# Mutating a minibinder against a Nitrospirota HEPN domain protein

The target is a HEPN domain-containing protein from Nitrospirota: MTVRPKDEDLVRAWVLKADHDLLNIENNLAAREIPWDTVCFHAQQCGEKYLKALLVSRHIDPPKIHDLTELYALLPDGLLTDFNARLLEELNPYSIEGRYPGVWEPVEQGEALRAVEAAKTIRQVIRRVLPSHCLV

The starting design is an 81-residue helical minibinder: VSPEMLAAVAAMDEGMLTNLFYYLMGKNRADLYLDILEGFKGDPEALRHFEDSYESFKRRHPDVAARLDAQLAEKRAERGQ

The site on the target combines helices and loops. Pro93, Ile96, Tyr100, Val103 and Trp104 offer nonpolar surface, while Thr69, Asn92 and Ser95 offer hydrogen bonds. The charged residues are mostly acidic (Asp67, Glu70, Glu89, Glu105 and Glu111), alongside Arg86 and Arg99.

Every structure and effect on binding described here comes from computation, not experiment. Each round mutates the best design so far, called the parent sequence, and is judged against it.

## Round 1: T18R and Y22K

The modelled interface after T18R and Y22K is plausibly less stable. Both put long, positive side chains on binder helix 2. Neither this variant nor the start can be placed reliably on the target, so contacts cannot explain the decline.

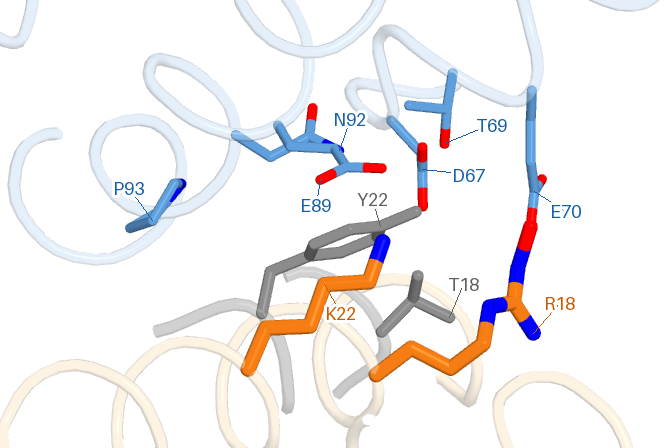
T18R and Y22K, with old side chains in gray, new ones in orange, and target residues including Asp67, Glu89 and Asn92 in blue. These views use one predicted model apiece and draw its polar contacts as dashes; the text goes by what most predictions agree on, which may be fewer bonds.

## Round 2: R60A

R60A is predicted to leave binding about as it is. It removes a positive charge from binder helix 4, but without a settled binding mode, that says little about the arginine's role. The parent sequence stays.

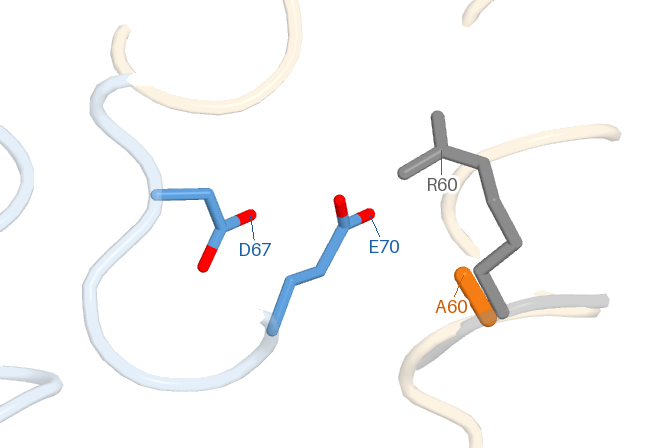
R60A with target Asp67 and Glu70.

## Round 3: Y23F and R60E

Predicted affinity after Y23F and R60E is reduced. The binder loses a hydroxyl on helix 2 and reverses a charge on helix 4. Its position on the target remains uncertain, and neither mutation can be singled out.

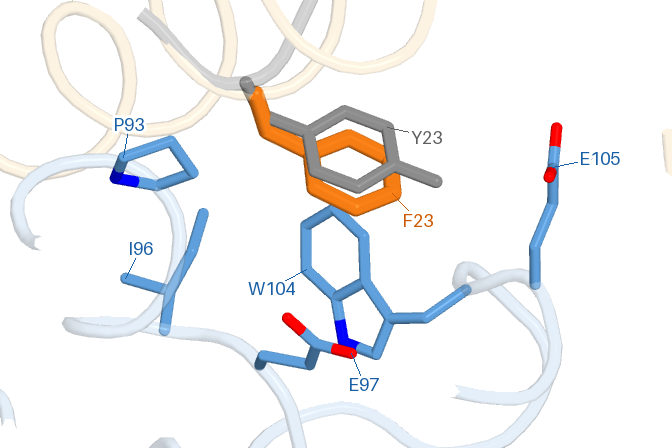
Y23F with target Pro93, Trp104 and Glu105.

## Round 4: N19S and Y22F

Against the parent sequence, N19S with Y22F is predicted to bind far better, and both are carried forward. The binder now adopts a well-defined position. On helix 2, its Ser19 hydrogen bonds to target Ser95 and the Asn92 backbone, and rests against Ile96. Binder Phe22 lies against target Glu89, Asn92 and Pro93.

Both side chains are smaller than before, which may let the helix settle closer, though this round cannot divide the credit.

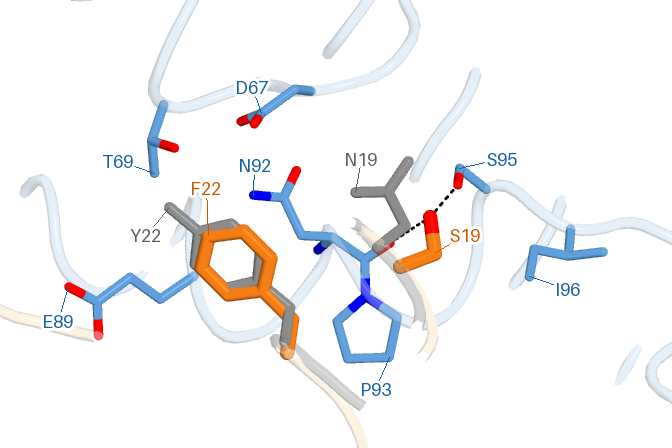
N19S and Y22F with target Glu89, Asn92, Pro93, Ser95 and Ile96.

## Round 5: M5A

The computed effect of M5A on binding is favorable, and it joins the parent sequence. On binder helix 1, Met5 leans on target Val103, whereas Ala5 only grazes Gly102 and Val103. Meanwhile binder Val9, a turn along the helix, gains contact with Val103. Trimming the methionine seems to make room for its neighbor to pack.

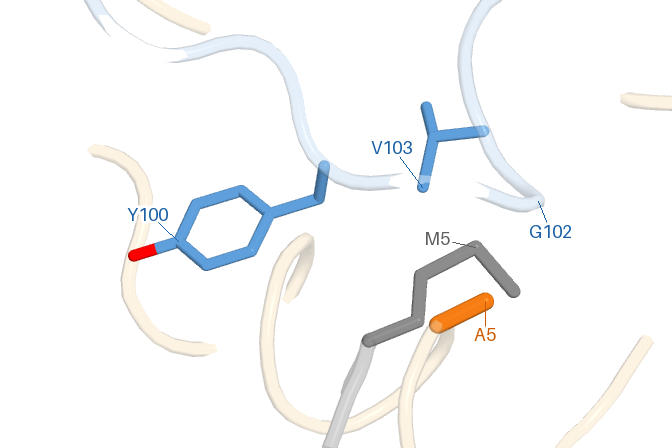
M5A with target Tyr100, Gly102 and Val103.

## Round 6: A8W and R67T

With A8W and R67T, the interface is expected to be far less stable. On binder helix 1, Trp8 meets target Tyr100 just as alanine does, but binder Val9 loses target Val103. On helix 5, replacing Arg67 removes a salt bridge to target Glu89, along with a close approach to the like-charged Arg86. Either the added bulk or the missing bridge could be responsible.

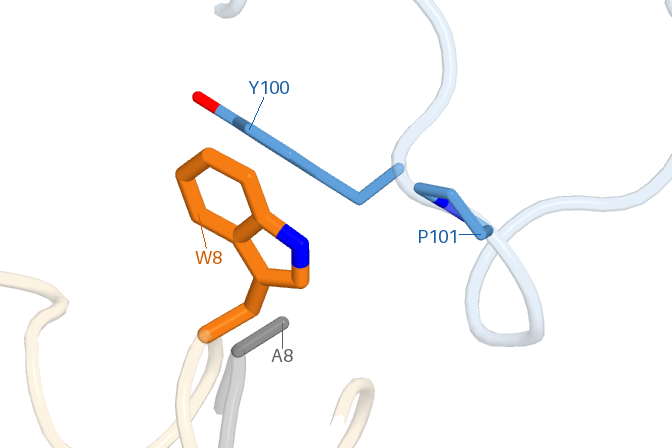
A8W with target Tyr100 and Pro101.

## Round 7: R67P

R67P is predicted to weaken binding. Binder Pro67 makes no lasting contact, so the salt bridge to target Glu89 again disappears, and binder Tyr23 comes away from target Pro93. The bridge may be worth keeping, although proline's tendency to disrupt helices could also contribute.

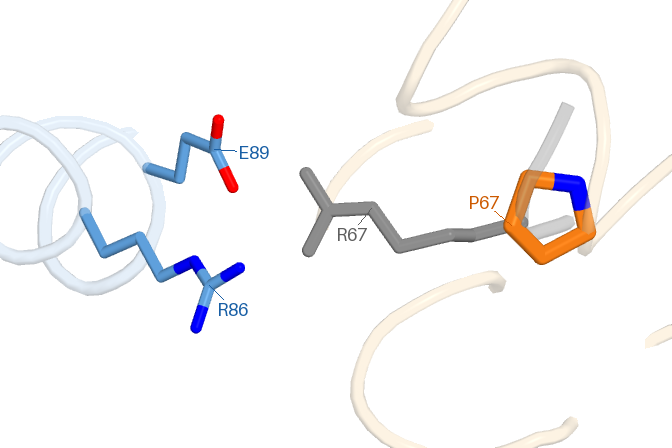
R67P with target Arg86 and Glu89.

## Round 8: A5T and M25Y

Modelled affinity after A5T and M25Y is sharply reduced. Binder Thr5 gains a hydrogen bond to the target's Gly102 backbone and presses on Val103. On helix 2, Tyr25 merely brushes target Arg86 and Glu89, much as methionine brushes Glu89.

Elsewhere, binder Val9 and Ser19 lose their packing against target Val103 and Pro93, respectively. A larger residue at position 5 may gain contacts at its neighbors' expense, but M25Y could share the blame.

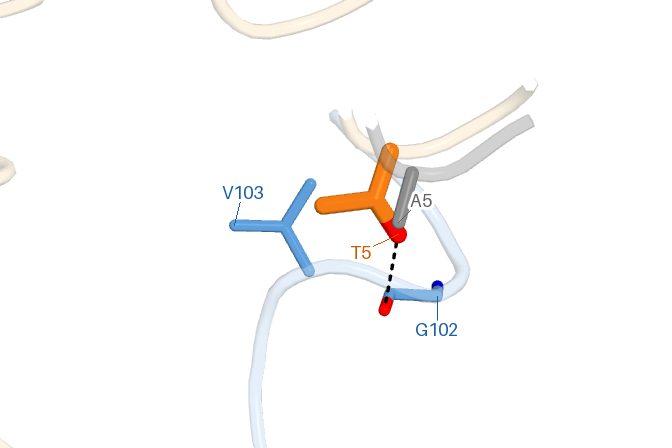
A5T with target Gly102 and Val103.

## Round 9: F22Q and L32W

Compared with the parent sequence, F22Q with L32W is predicted to bind far worse. In the parent, binder Phe22 covers target Glu89, Asn92 and Pro93, and Leu32 on helix 3 just reaches target Val103. The variant has no dependable placement, so lost aromatic packing and crowding by tryptophan are only possible explanations.

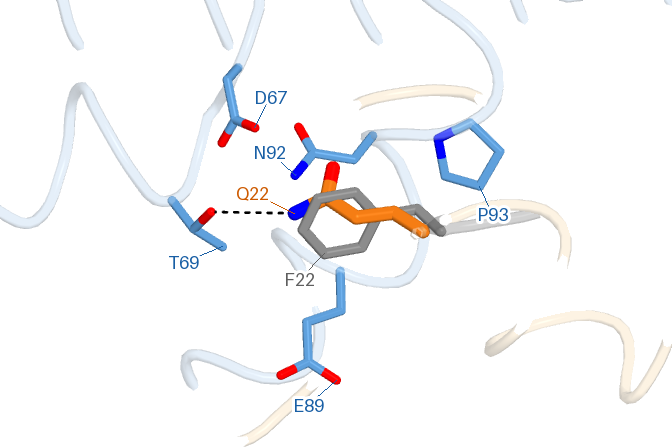
F22Q with target Glu89, Asn92 and Pro93.

## Round 10: S19Y and V64Y

S19Y and V64Y have a strongly unfavorable effect on computed binding. Binder Tyr19 spreads across target His66, Asp67, Asn92, Ser95 and Ile96, trading serine's hydrogen bonds for one to the Asp67 backbone. On binder helix 5, Tyr64 keeps valine's contact with target Glu89 and adds Thr69.

However, binder Met16 loses target Ile96, and binder Arg60 loses its salt bridge to target Asp67. The large rings may be propping the surfaces apart.

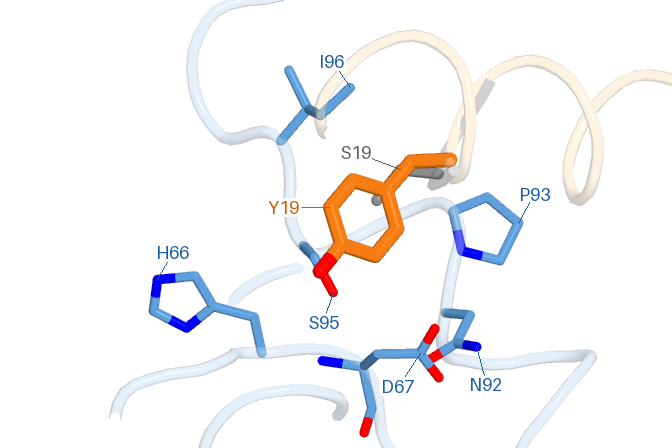
S19Y with target His66, Asp67, Asn92, Ser95 and Ile96.

## Round 11: Y23L

After Y23L, the modelled interface is much less stable. Binder Tyr23 sits against target Pro93 and Trp104 and hydrogen bonds to the Glu105 backbone, while leucine keeps only Pro93. Binder Met12 picks up target Tyr100, but binder Val9 loses target Val103. This single mutation suggests that position 23 needs tyrosine's reach, with a ring for packing and a hydroxyl at its tip.

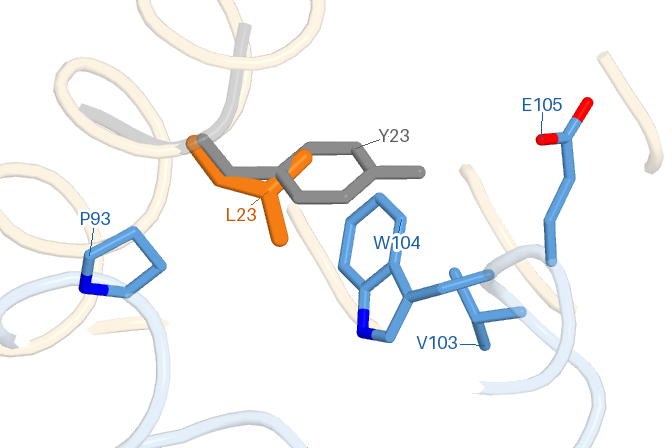
Y23L with target Pro93, Val103, Trp104 and Glu105.

## Round 12: M16Q and S19A

M16Q and S19A are predicted to strengthen binding, and both enter the parent sequence. On binder helix 2, Gln16 contacts target Ile96 as methionine does. Binder Ala19 gives up serine's hydrogen bonds but stays against target Pro93 and Ile96.

Burying a hydroxyl means stripping away its water, a cost that hydrogen bonds do not always repay. A methyl group may suit this spot better, though the pair alone cannot establish that.

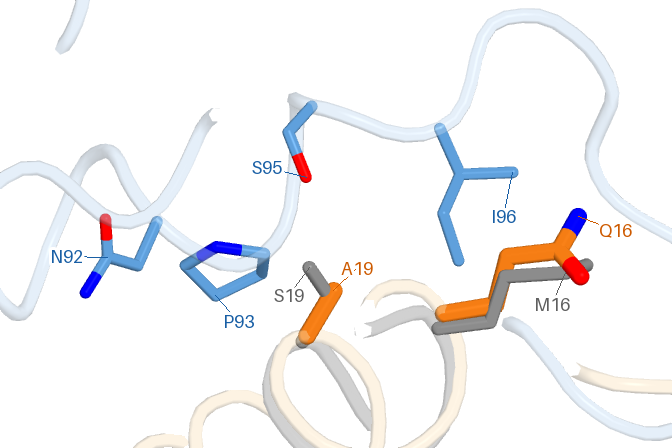
M16Q and S19A with target Asn92, Pro93, Ser95 and Ile96.

## Round 13: F22Q and K27H

Expected affinity after F22Q and K27H falls steeply. Binder Gln22 hydrogen bonds to target Asp67 and Asn92 but gives up the ring's packing against Thr69, Glu89 and Pro93. Further along helix 2, His27 replaces lysine's salt bridge to target Glu111 with a hydrogen bond.

Binder His61 gains a hydrogen bond to target Glu70, while binder Arg60 loses its bridge to target Asp67. The new hydrogen bonds appear to be a poor exchange for packing and charge pairing.

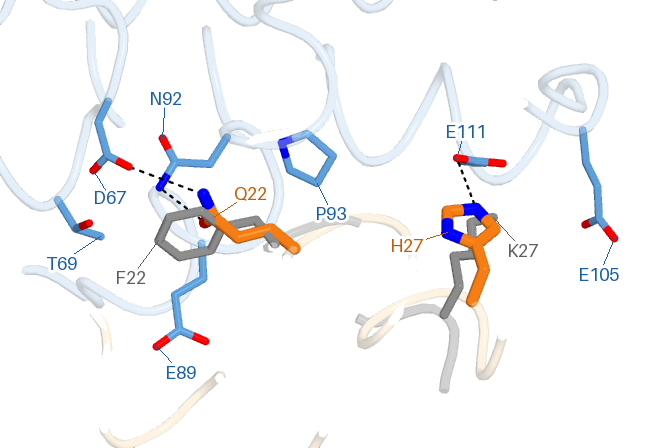
F22Q and K27H with target Asp67, Asn92, Pro93 and Glu111.

## Round 14: K27I and L32F

Next to the parent sequence, K27I with L32F is a worse binder in the predictions. Binder Phe32 sits more fully on target Val103 than leucine does, and binder Arg67 now rests against target Arg86. Binder Ile27, however, has no stable contact. Losing the salt bridge to target Glu111 is a plausible cost, as in round 13, though neither round isolates it.

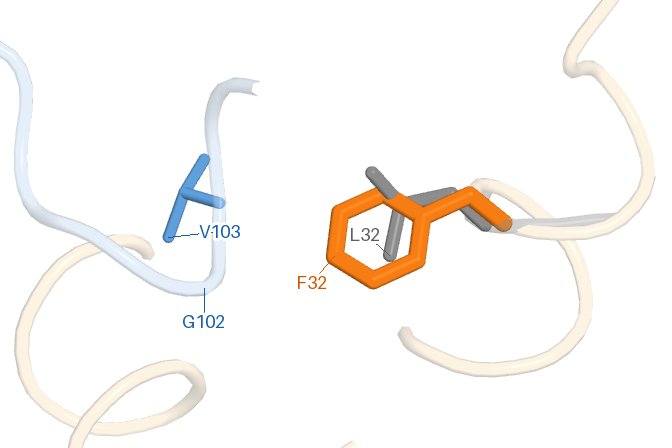
L32F with target Gly102 and Val103.

## Round 15: R60K and H61R

The predicted effect of R60K and H61R is strongly unfavorable. Binder Arg60 bridges target Asp67 and Glu70, whereas lysine pairs only with Glu70. In the following loop, binder His61 hydrogen bonds to target Asp67 and Thr69 and lies against Glu70. Its replacement keeps Thr69 and forms a salt bridge with Glu89.

Both positions thus let go of target Asp67, and binder Asp63 ends up near the like-charged target Glu89. Where a positive charge points seems to matter even on an acidic surface.

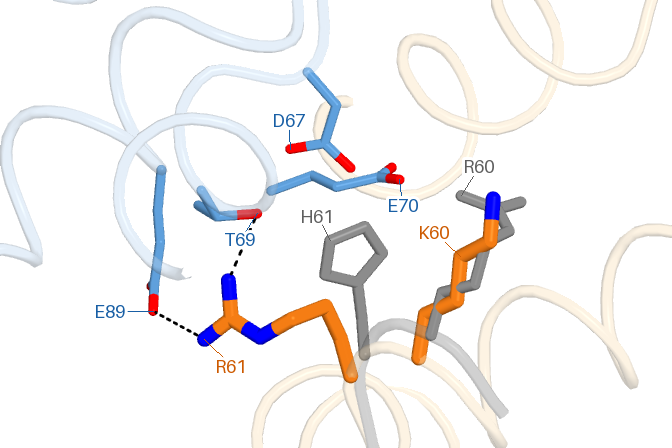
R60K and H61R with target Asp67, Thr69, Glu70 and Glu89.

## Round 16: Q16M

The modelled interface after Q16M is plausibly as stable as before, so the parent sequence keeps Gln16. Either side chain lies against target Ile96. Because this undoes half of round 12 at no clear cost, S19A is the likely source of that round's gain.

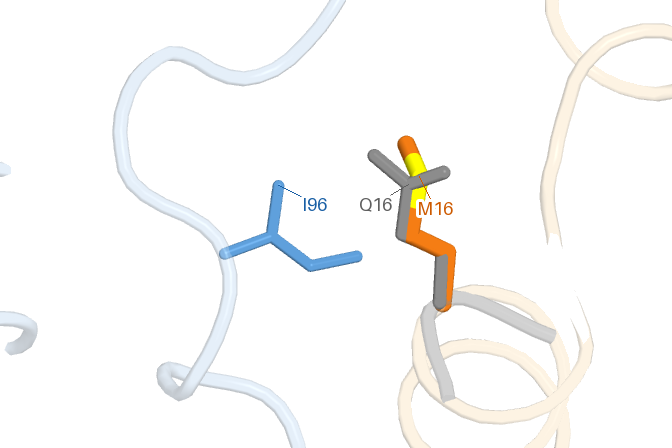
Q16M with target Ile96.

## Round 17: Q16W and A19I

Q16W and A19I are expected to weaken binding. Binder Trp16 extends beyond target Ile96 to His66, Ser95, Arg99 and Tyr100, while binder Ile19 keeps target Pro93 and swaps Ile96 for Asn92. Binder Met12 gains packing against target Tyr100, and binder His61 a hydrogen bond to target Glu70.

In exchange, binder Val9, Phe22 and Arg60 lose target Val103, Pro93 and Asp67, respectively. As in round 10, extra bulk appears to disturb the wider fit.

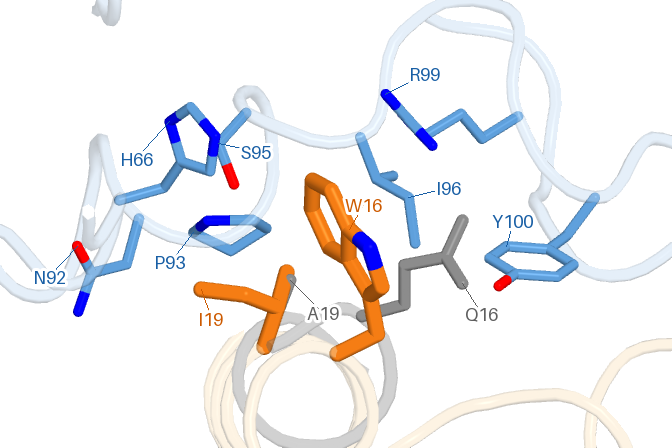
Q16W and A19I with target His66, Asn92, Pro93, Ile96 and Tyr100.

## Round 18: F22Y and E78A

Computed affinity after F22Y and E78A is reduced. Binder Tyr22 still covers target Glu89, Asn92 and Pro93 and now hydrogen bonds to Thr69. Binder His61 loses its own bond to Thr69 and gains one to target Glu70.

Position 78 on binder helix 5 makes no persistent target contact with either residue. The added hydroxyl is therefore the likelier cause, perhaps by competing with His61, though an indirect effect of E78A remains possible.

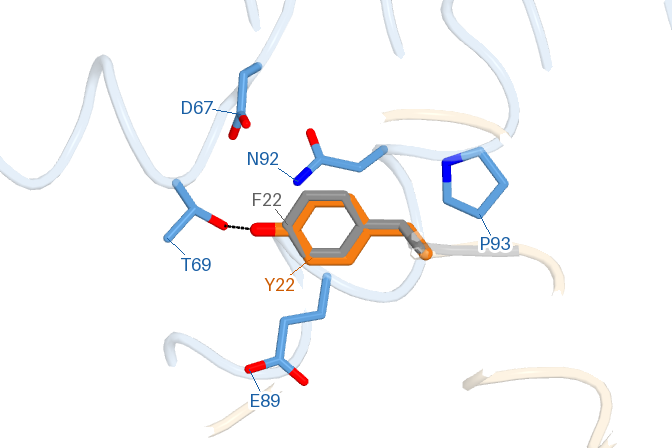
F22Y with target Thr69, Glu89, Asn92 and Pro93.

## The best design: M5A, M16Q, N19A and Y22F

The design from round 12 ranks highest, with a confidently modelled interface and far better predicted binding than the start.

Its sequence is: VSPEALAAVAAMDEGQLTALFFYLMGKNRADLYLDILEGFKGDPEALRHFEDSYESFKRRHPDVAARLDAQLAEKRAERGQ

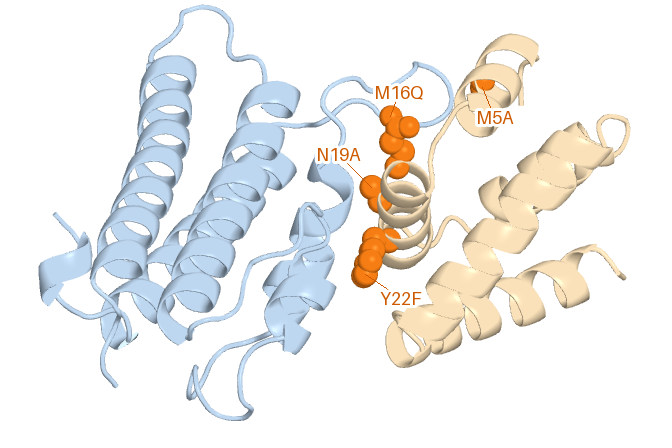
The whole complex, with the target in pale blue, the binder in pale orange and side chains that differ from the start as orange spheres.

## What this target wants from a binder

The predictions favor a close fit between binder helix 2 and the target surface around Pro93 and Ile96. That means a small residue at position 19, with alanine the best tried, phenylalanine at 22, and tyrosine at 23 to reach target Trp104 and the Glu105 backbone. Position 16 accepts glutamine or methionine.

Along the target loop, they favor compact side chains on binder helix 1: alanine at 5, Ala8 against target Tyr100, and Val9 against target Val103. Binder Met12 and Leu20 add nonpolar packing against target Trp104.

Around this core, the best model pairs binder Lys27 with target Glu111, Arg29 with Glu105, Arg60 with Asp67 and Glu70, and Arg67 with Glu89. Binder His61 hydrogen bonds to target Asp67 and Thr69. Support for these comes mostly from paired mutations, and binder Arg29 is untested.

The predictions disfavor variants with extra bulk at binder positions 5, 8 or 19, polar groups at 22, leucine at 23, or broken salt bridges. They repeatedly prefer a side chain that lets its neighbors fit over one that makes more contacts itself.